Side-chain swaps in a minibinder against a DUF1697 domain-containing protein

The binder-covered surface of the target, a DUF1697 domain-containing protein, spans a glycine-rich loop near the N-terminus, neighbouring polar loops, exposed strand residues and an adjoining helical patch. The binder was a 63-residue miniprotein with three helices. All structures and binding effects described here were computed rather than measured, so however reasonable they look, they remain predictions.

Target sequence: MVYVAWLRGINVGGKGMISMAALKKMFERLGFGDVRTYINSGNVIFTTRAVSPAPLAKRIEDGIGEDFGFPVKVVLRTRDDMVALLKALPKTWQHDQRAQCNVMFLSREIDAPSILSALPSNPSVETVRYTPGAVLWRIDRSQVTRSRMTRIVGTAIYKNMTIRNANTVRRVHALMDDVKGA

Starting binder: MKKEFKKLASFMSDEEKKVLLKHQDKIEKKLEKYIKENPDANSLEDIVSFFEKQVEEYGGKIK

A model of the two together, with the target as the first chain:
Amino acid sequence: MVYVAWLRGINVGGKGMISMAALKKMFERLGFGDVRTYINSGNVIFTTRAVSPAPLAKRIEDGIGEDFGFPVKVVLRTRDDMVALLKALPKTWQHDQRAQCNVMFLSREIDAPSILSALPSNPSVETVRYTPGAVLWRIDRSQVTRSRMTRIVGTAIYKNMTIRNANTVRRVHALMDDVKGA
Amino acid sequence: MKKEFKKLASFMSDEEKKVLLKHQDKIEKKLEKYIKENPDANSLEDIVSFFEKQVEEYGGKIK
């Protein structure tokens, strides 16, 4: 089974530094196959026979603590999870010079359609959509100062999200599709 | 850059924005370096995490 691990909050501002080479070796030490990292934000594609995400995420988090000495939250998605997410993400939603488009991966504790009523979005300038496992968020860059989504920063909801821009998400999915081709 | 800095800082609380704006010249230079070294690190989480570190460095306690 092909997975991606989305690591939260590494390699930012000179803190929580993990080299991608060391991260790859740690995943290989855990017995995972086809390990590939994508960019310094900590997106790791790998294969394993394991089918239960929660025990698998715990193994990875424990390994990070052991090898790097600090806790990192890990969100796991299968290739099929990523296909379903990208079907829900409109093709016109692009992270580019015109717009910010983010995928907010939800931890199990907050993953429900009702999350939308807890988000302080401003529907006149931004769009949020729920799909199982994620909130999809888009805003034109010219309108960012009118966003109310900034109010999630520092909340428990934000703490239980791992966020990537849509460009990264699409690139990682394309890399996950390549794994089987050999 | 001053307009872009304010747009990016808008993700932060009012208290945190005060710290960021008080030290804007230094933090702006660090942000430019961070973006240059990490051209794909531009999600909401990446920007917020960068600013949180700056607030911690320059502002001390956030109430």

Each variant was made from, and compared with, the best design up to that point, called the parent. Swaps always refer to binder residues.

The first variant, Ser10Ala/Leu44Tyr/Glu45Asp/Phe50Ile, gave a predicted loss. It altered one position in helix 1 and three in helix 3. Neither it nor the starting binder could be placed reliably on the target, so no contacts explained the result.

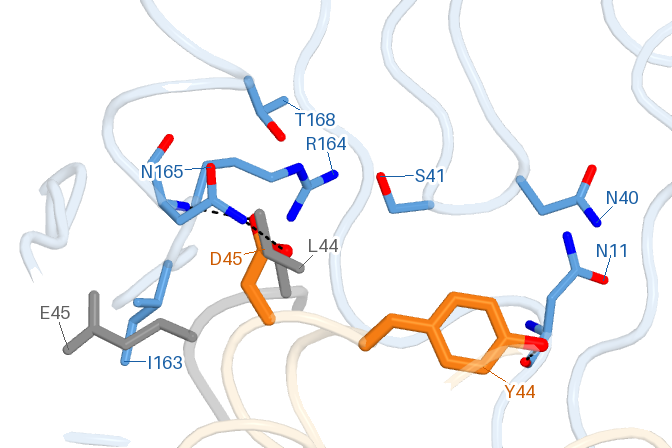
Glu45Asp and Leu44Tyr near target Asn40, Ile163 and Arg164, with the old binder laid onto the new pose, old side chains in gray, new ones in orange and target residues in blue. The close-ups each come from a single predicted structure, whose polar contacts are dashed; only those that persist from model to model count as bonds in the text.

Glu45Asn/Val48Tyr, both in helix 3, was predicted to be damaging. The swaps removed a charge and added an aromatic ring, but the binding mode stayed uncertain and offered no explanation.

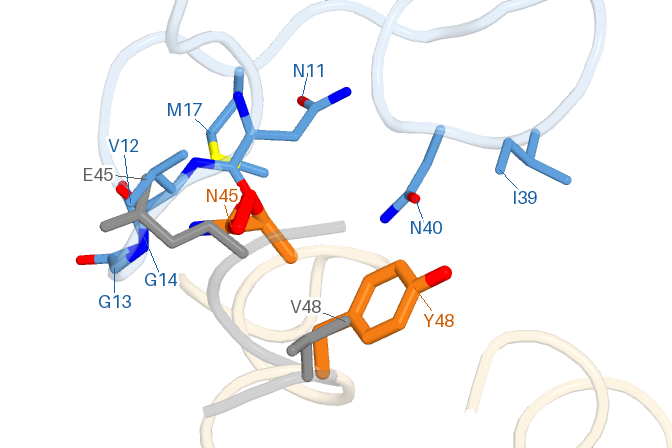
Glu45Asn/Val48Tyr near target Asn11, Val12 and Ile39, with the old binder laid onto the new pose.

Tyr34Ile/Asn42Ala also brought a predicted loss. These swaps removed polar groups from helix 2 and the following loop, again without yielding a dependable placement. The starting binder remained the parent.

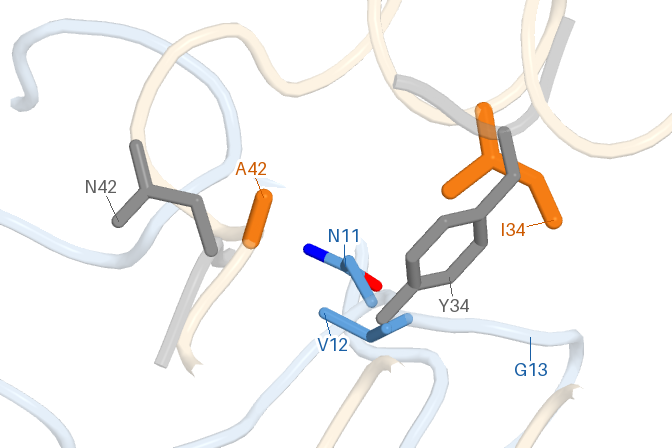
Tyr34Ile/Asn42Ala near target Asn11, Val12 and Gly13, with the old binder laid onto the new pose.

Asp40Glu/Ala41Arg, in the loop between helices 2 and 3, produced a predicted gain, and a defined interface appeared. Binder Arg41 hydrogen-bonded to the backbone of target Ile10, Asn11 and Asn40 and to the Asn40 side chain, while resting against Asn40 and Ser41. Binder Glu40 lay on target Ile39, formed a salt bridge with Arg171 and made a backbone hydrogen bond to Asn165. Arginine can reach several carbonyl oxygens at once, which alanine cannot, so it may have anchored the loop, although neither swap was tested alone. Both were carried forward.

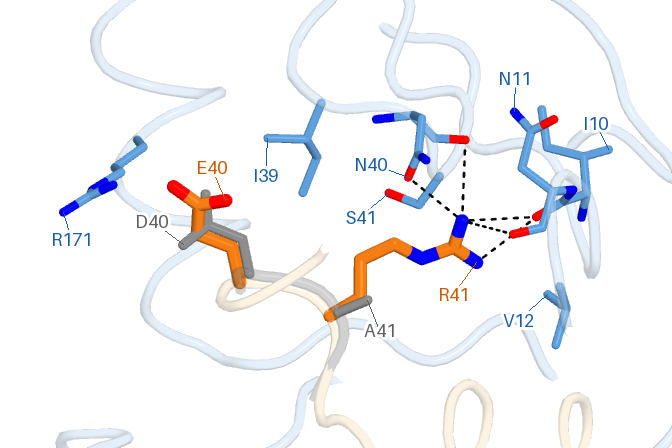
Asp40Glu/Ala41Arg with target Ile10, Asn11, Ile39, Asn40 and Arg171.

Phe11Trp/Asn38Tyr/Leu44Tyr/Glu45Arg was predicted to be severely damaging, and the binder no longer had a reliable placement. In the parent, Phe11 had touched target Val144 and Thr150, Asn38 had hydrogen-bonded to target Asn40, and Leu44 had met target Trp137. Binder Glu45 had lain against target Arg8 and bonded to the backbone of Gly9 and Ile163. A positive charge beside Arg8 was a plausible problem, but so was the added bulk at the other positions.

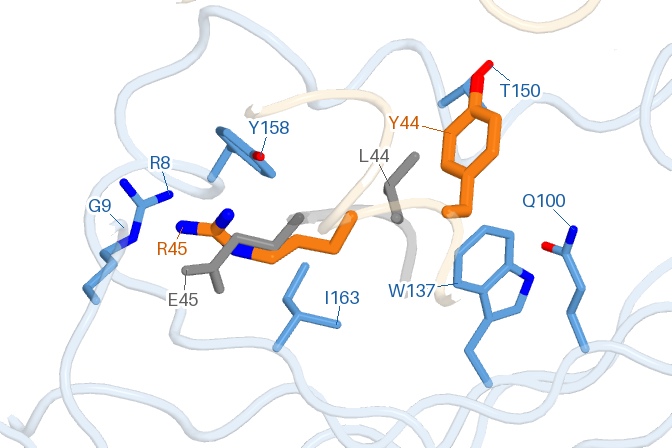
Glu45Arg and Leu44Tyr laid onto the earlier design's pose, near target Arg8, Trp137, Tyr158 and Ile163.

Phe11Leu/Leu44Met led to a predicted loss. Both positions stayed hydrophobic, yet the pose that had put them against target Val144, Thr150 and Trp137 became uncertain. Side-chain shape may have mattered, though the responsible swap could not be identified.

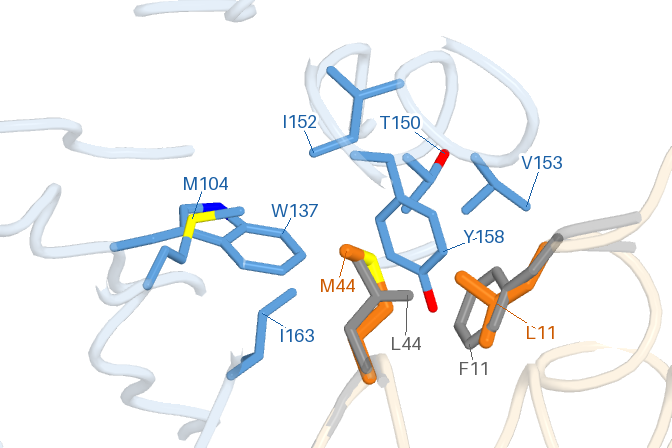
Phe11Leu/Leu44Met with target Trp137, Thr150, Ile152 and Val153.

With Asn42Lys/Glu52Asp came a large predicted loss and no trustworthy pose. Binder Asn42 had hydrogen-bonded to target His95 and Asn165, whereas Glu52 in helix 3 had no consistent partner. This made the loop swap the likelier cause, since lysine is longer and its charged amine cannot accept hydrogen bonds.

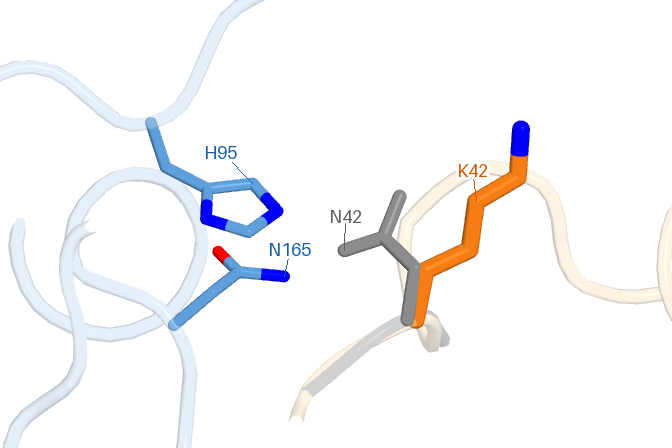
Asn42Lys with target His95 and Asn165.

Ser43Thr/Lys53Arg was predicted to be advantageous and became the parent. Binder Thr43 gave up serine's hydrogen bond to the target Ile163 backbone, but stayed against Ile163, Arg164 and Asn165 and also reached Asn102. Binder Arg53 kept lysine's contacts with target Val12 and Lys15 and added a hydrogen bond to the Gly9 backbone. Elsewhere, binder Leu44 moved from target Trp137 to Thr150 and Ile152, binder Tyr34 met target Val12, and binder Glu40 left target Ile39. The benefit may therefore have come from a wider resettling of the interface.

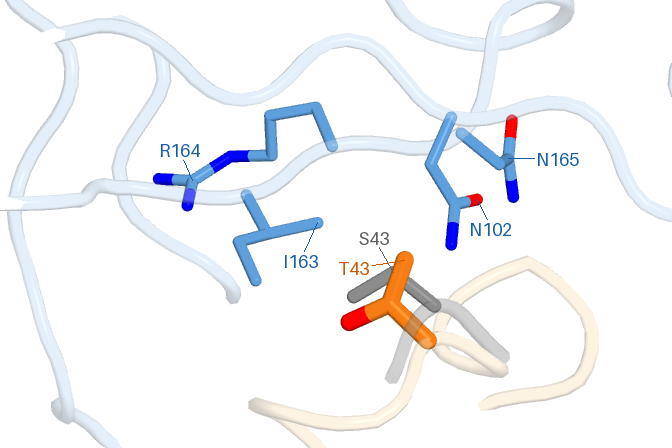
Ser43Thr with target Asn102, Ile163, Arg164 and Asn165.

Tyr34Phe, a single swap in helix 2, gave a large predicted gain and was kept. The ring lay on target Val12 both before and after. Binder Glu45 gained a salt bridge with target Arg164, while binder Thr43 and Phe50 lost touch with target Asn102 and Gly13, respectively. Removing the hydroxyl may have spared the cost of burying a polar group near a valine, but the contacts alone did not explain the size of the effect.

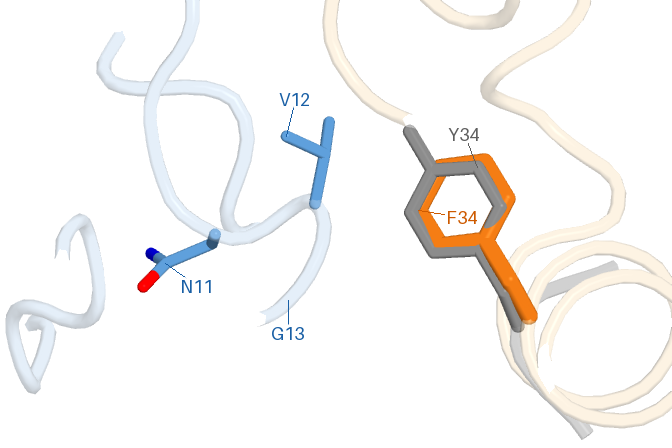
Tyr34Phe with target Asn11, Val12 and Gly13.

Leu44Ile was predicted to be tolerated, with no real change, and the parent stayed. Leucine had touched target Thr150, Ile152 and Val153, whereas isoleucine retained only Val153. The bridge from binder Glu45 to target Arg164 also disappeared, suggesting that it was dispensable.

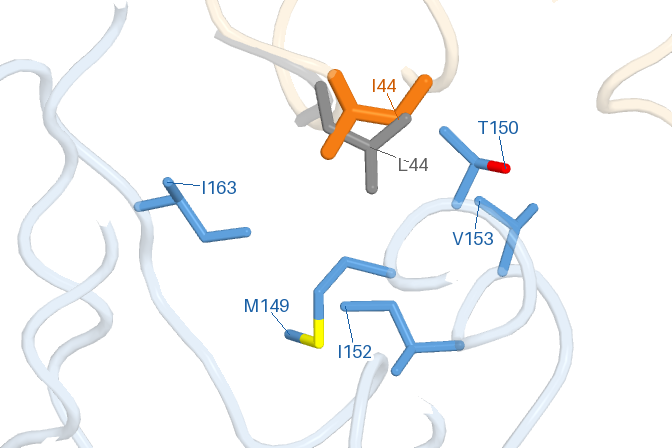
Leu44Ile with target Thr150, Ile152 and Val153.

Glu40Val/Gln54Val resulted in a predicted loss. In this comparison, either residue at binder position 40 touched target Ile39 and kept the backbone bond to Asn165, and position 54 only grazed the target's glycine-rich loop. Binder Phe11 and Arg53 even gained contacts, so the interface did not explain the loss. Valine may simply have suited the binder's own loop or helix less well.

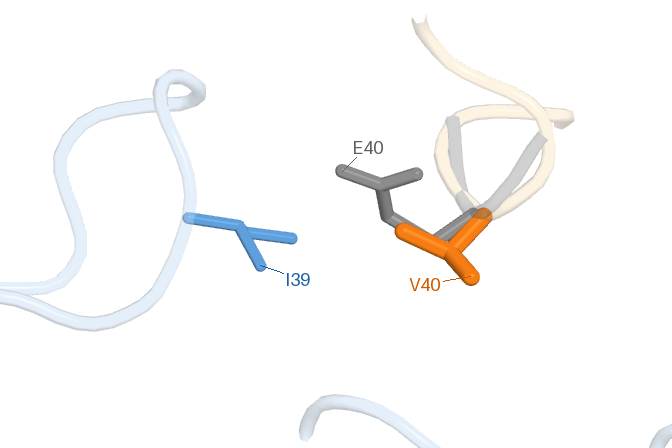
Glu40Val with target Ile39.

Leu44Tyr/Phe50Leu was predicted to be strongly damaging. Binder Tyr44 reached target Trp137 and Tyr158 and hydrogen-bonded to the Thr150 backbone, but lost Ile152. Binder Leu50 only brushed target Val12 and Gly13, where phenylalanine had sat against Val12. Binder Lys7 and Arg53 gained contacts, and Glu45 lost its bridge to target Arg164. Poorer cover of Val12 or crowding by tyrosine could have outweighed the additions.

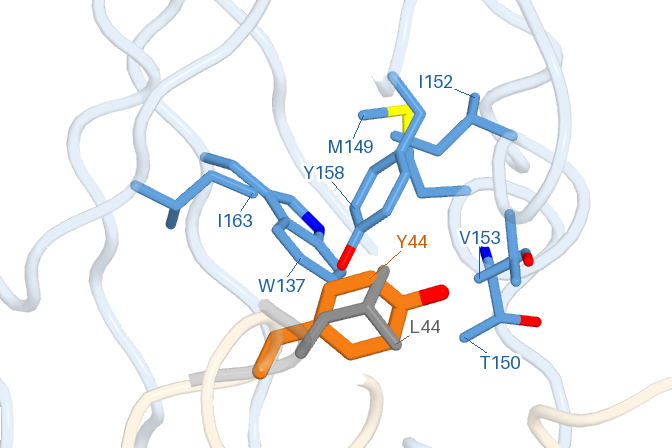
Leu44Tyr with target Trp137, Thr150, Val153 and Tyr158.

Phe34Trp/Glu45Arg caused a large predicted loss, leaving the binding mode unresolved. The parent's Glu45 had formed salt bridges with target Arg8 and Arg164 and bonded to the Ile163 backbone, so an arginine there would probably be repelled. That fitted both variants containing Glu45Arg, although the larger ring at binder position 34 might also have fitted poorly against target Val12.

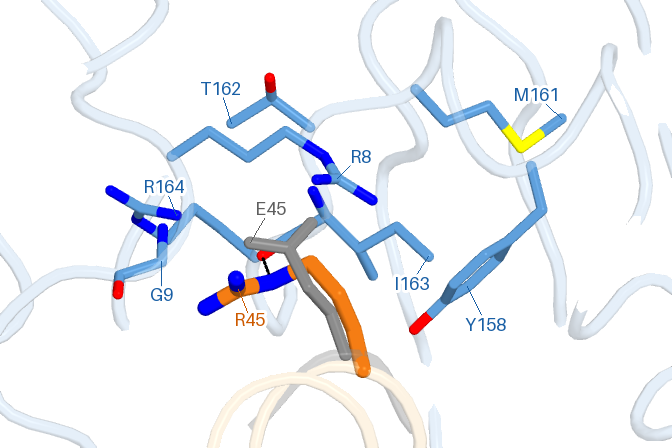
Glu45Arg with target Arg8, Tyr158, Ile163 and Arg164.

Phe11Ala, in helix 1, was predicted to be neutral, and the parent was retained. The ring's contact with target Thr150 gave way to a contact between alanine and target Val153. A large side chain was apparently unnecessary here.

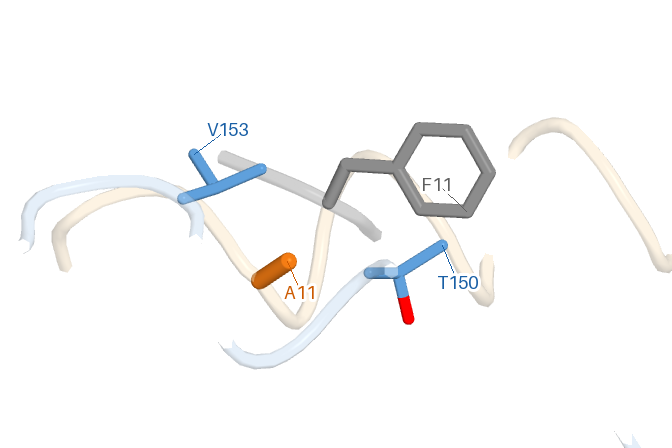
Phe11Ala with target Thr150 and Val153.

Lys7Arg/Leu8Phe/Phe11Ala/Asn42Asp delivered a predicted gain, and all four swaps were carried forward. Binder positions 7 and 8 had lacked stable partners, but Arg7 now lay on target Val144 and Thr145, and Phe8 on target Thr150. Binder Ala11 touched target Thr150 and Val153. Binder Asp42 preserved the hydrogen bonds to target His95 and Asn165, binder Glu40 added one to Asn165, and binder Glu45 lost its bridge to target Arg164. Since Phe11Ala alone had been neutral, the gain presumably needed at least one other swap, perhaps through broader packing by helix 1.

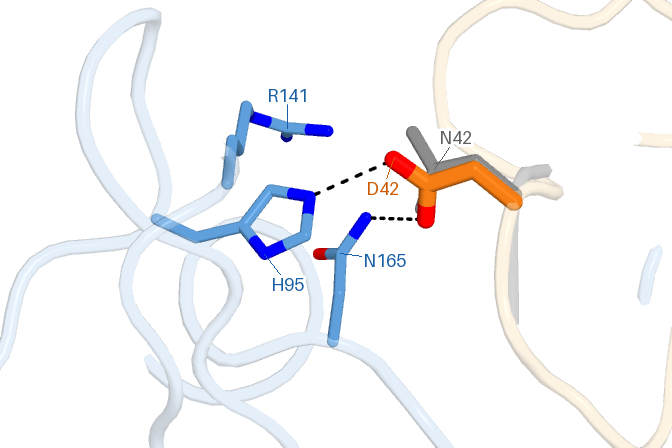
Asn42Asp with target His95, Arg141 and Asn165.

Glu32Gln/Leu44Ile was predicted to be tolerated, without benefit, and was not kept. Position 32 in helix 2 had no lasting target contact in either form. Binder Ile44 met target Met149 and Thr150, where leucine had covered Thr150, Ile152, Val153 and Tyr158. Binder Glu40 picked up target Asn167, while binder Arg7 left target Val144 and Thr145.

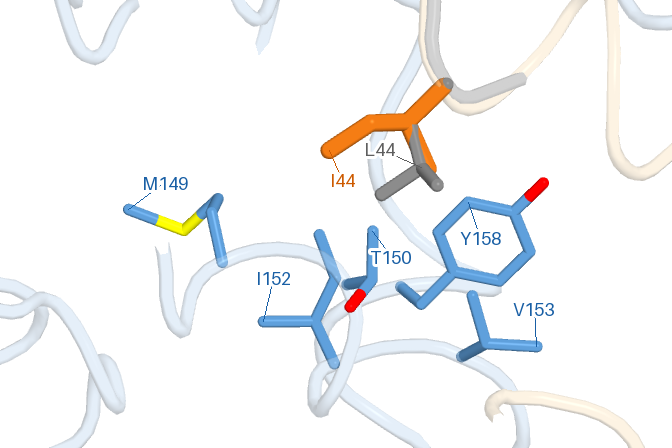
Leu44Ile with target Met149, Thr150, Ile152, Val153 and Tyr158.

Leu44Ile alone, on the same parent, left predicted binding essentially unchanged and was likewise set aside. Isoleucine again met target Met149 and Thr150, binder Glu40 bonded to target Asn167, and binder Arg7 lost target Thr145. The similar result suggested that Glu32Gln had contributed little and that this patch accepted either branched side chain.

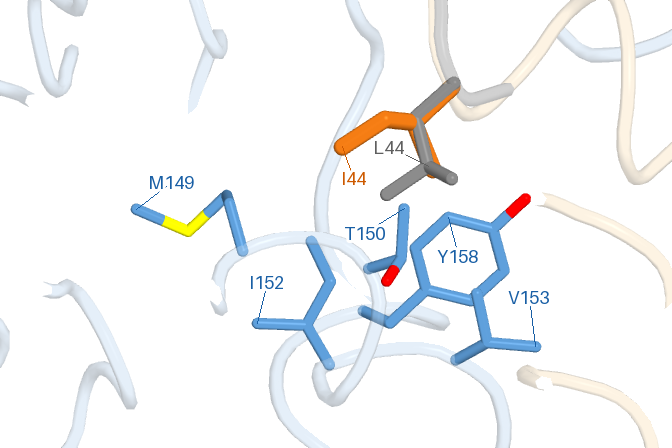
Leu44Ile beside target Met149, Thr150 and Tyr158.

Arg7Phe/Glu40Ala/Thr43Asp/Arg53Gln gave a large predicted loss. Binder Asp43 kept target Ile163 but lost Arg164 and Asn165, and binder Ala40 retained only the backbone bond to Asn165. Binder Gln53 bonded to the backbone of target Val12 instead of Lys15, and binder Val48 left target Tyr158. Helix 1 gained contacts, including Phe7 on target Trp137 and a salt bridge from Glu4 to target Arg141. A looser fit of the binder loop may have outweighed these, though no swap was isolated.

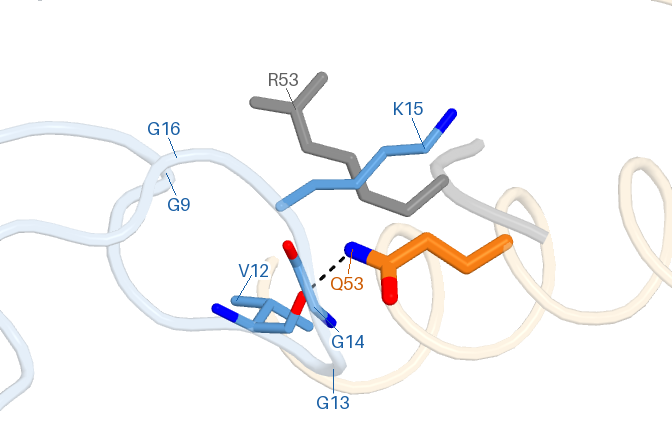
Arg53Gln with target Val12, Gly13 and Lys15.

The best design overall carried Lys7Arg/Leu8Phe/Phe11Ala/Tyr34Phe/Asp40Glu/Ala41Arg/Asn42Asp/Ser43Thr/Lys53Arg. It showed a large predicted gain over the start and a confidently modelled interface.

Final binder: MKKEFKRFASAMSDEEKKVLLKHQDKIEKKLEKFIKENPERDTLEDIVSFFERQVEEYGGKIK

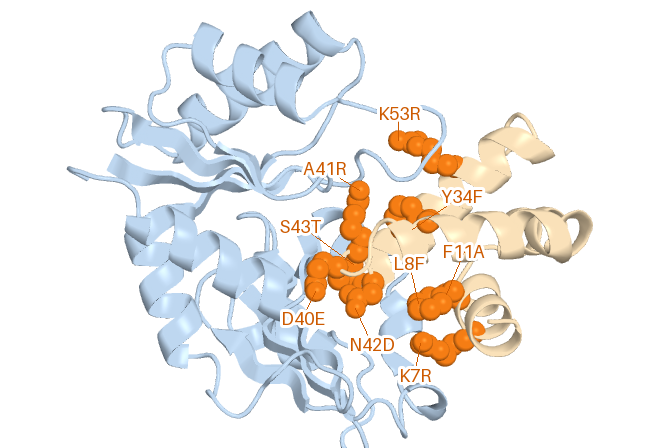
The whole final complex, with the target in pale blue, the binder in pale orange and side chains that differ from the start as orange spheres.

For this target, the predictions favored an interface centred on binder positions 40 to 45. The preferred loop had Glu40 beside target Asn165, Arg41 donating hydrogen bonds to target Ile10, Asn11 and Asn40, a short acceptor such as Asp or Asn at 42 for target His95 and Asn165, and Thr43 against the target strand from Ile163 to Asn165. Position 44 suited Leu or Ile on the patch around target Thr150, and position 45 suited glutamate beside target Arg8. Several of these preferences were inferred from combined swaps.

On either side, the predictions favored Phe34 and Phe50 on target Val12, with Phe over Tyr at 34 the clearest single result, and Arg53 along the glycine-rich loop. Binder Arg7 and Phe8 covered target Val144, Thr145 and Thr150, and alanine sufficed at 11. They disfavored variants with a positive charge at 42 or 45, tyrosine at 44, aspartate at 43 or leucine at 50, though each was seen only alongside other swaps. Extra contacts at the edge did not rescue predicted binding when the central contacts were disturbed.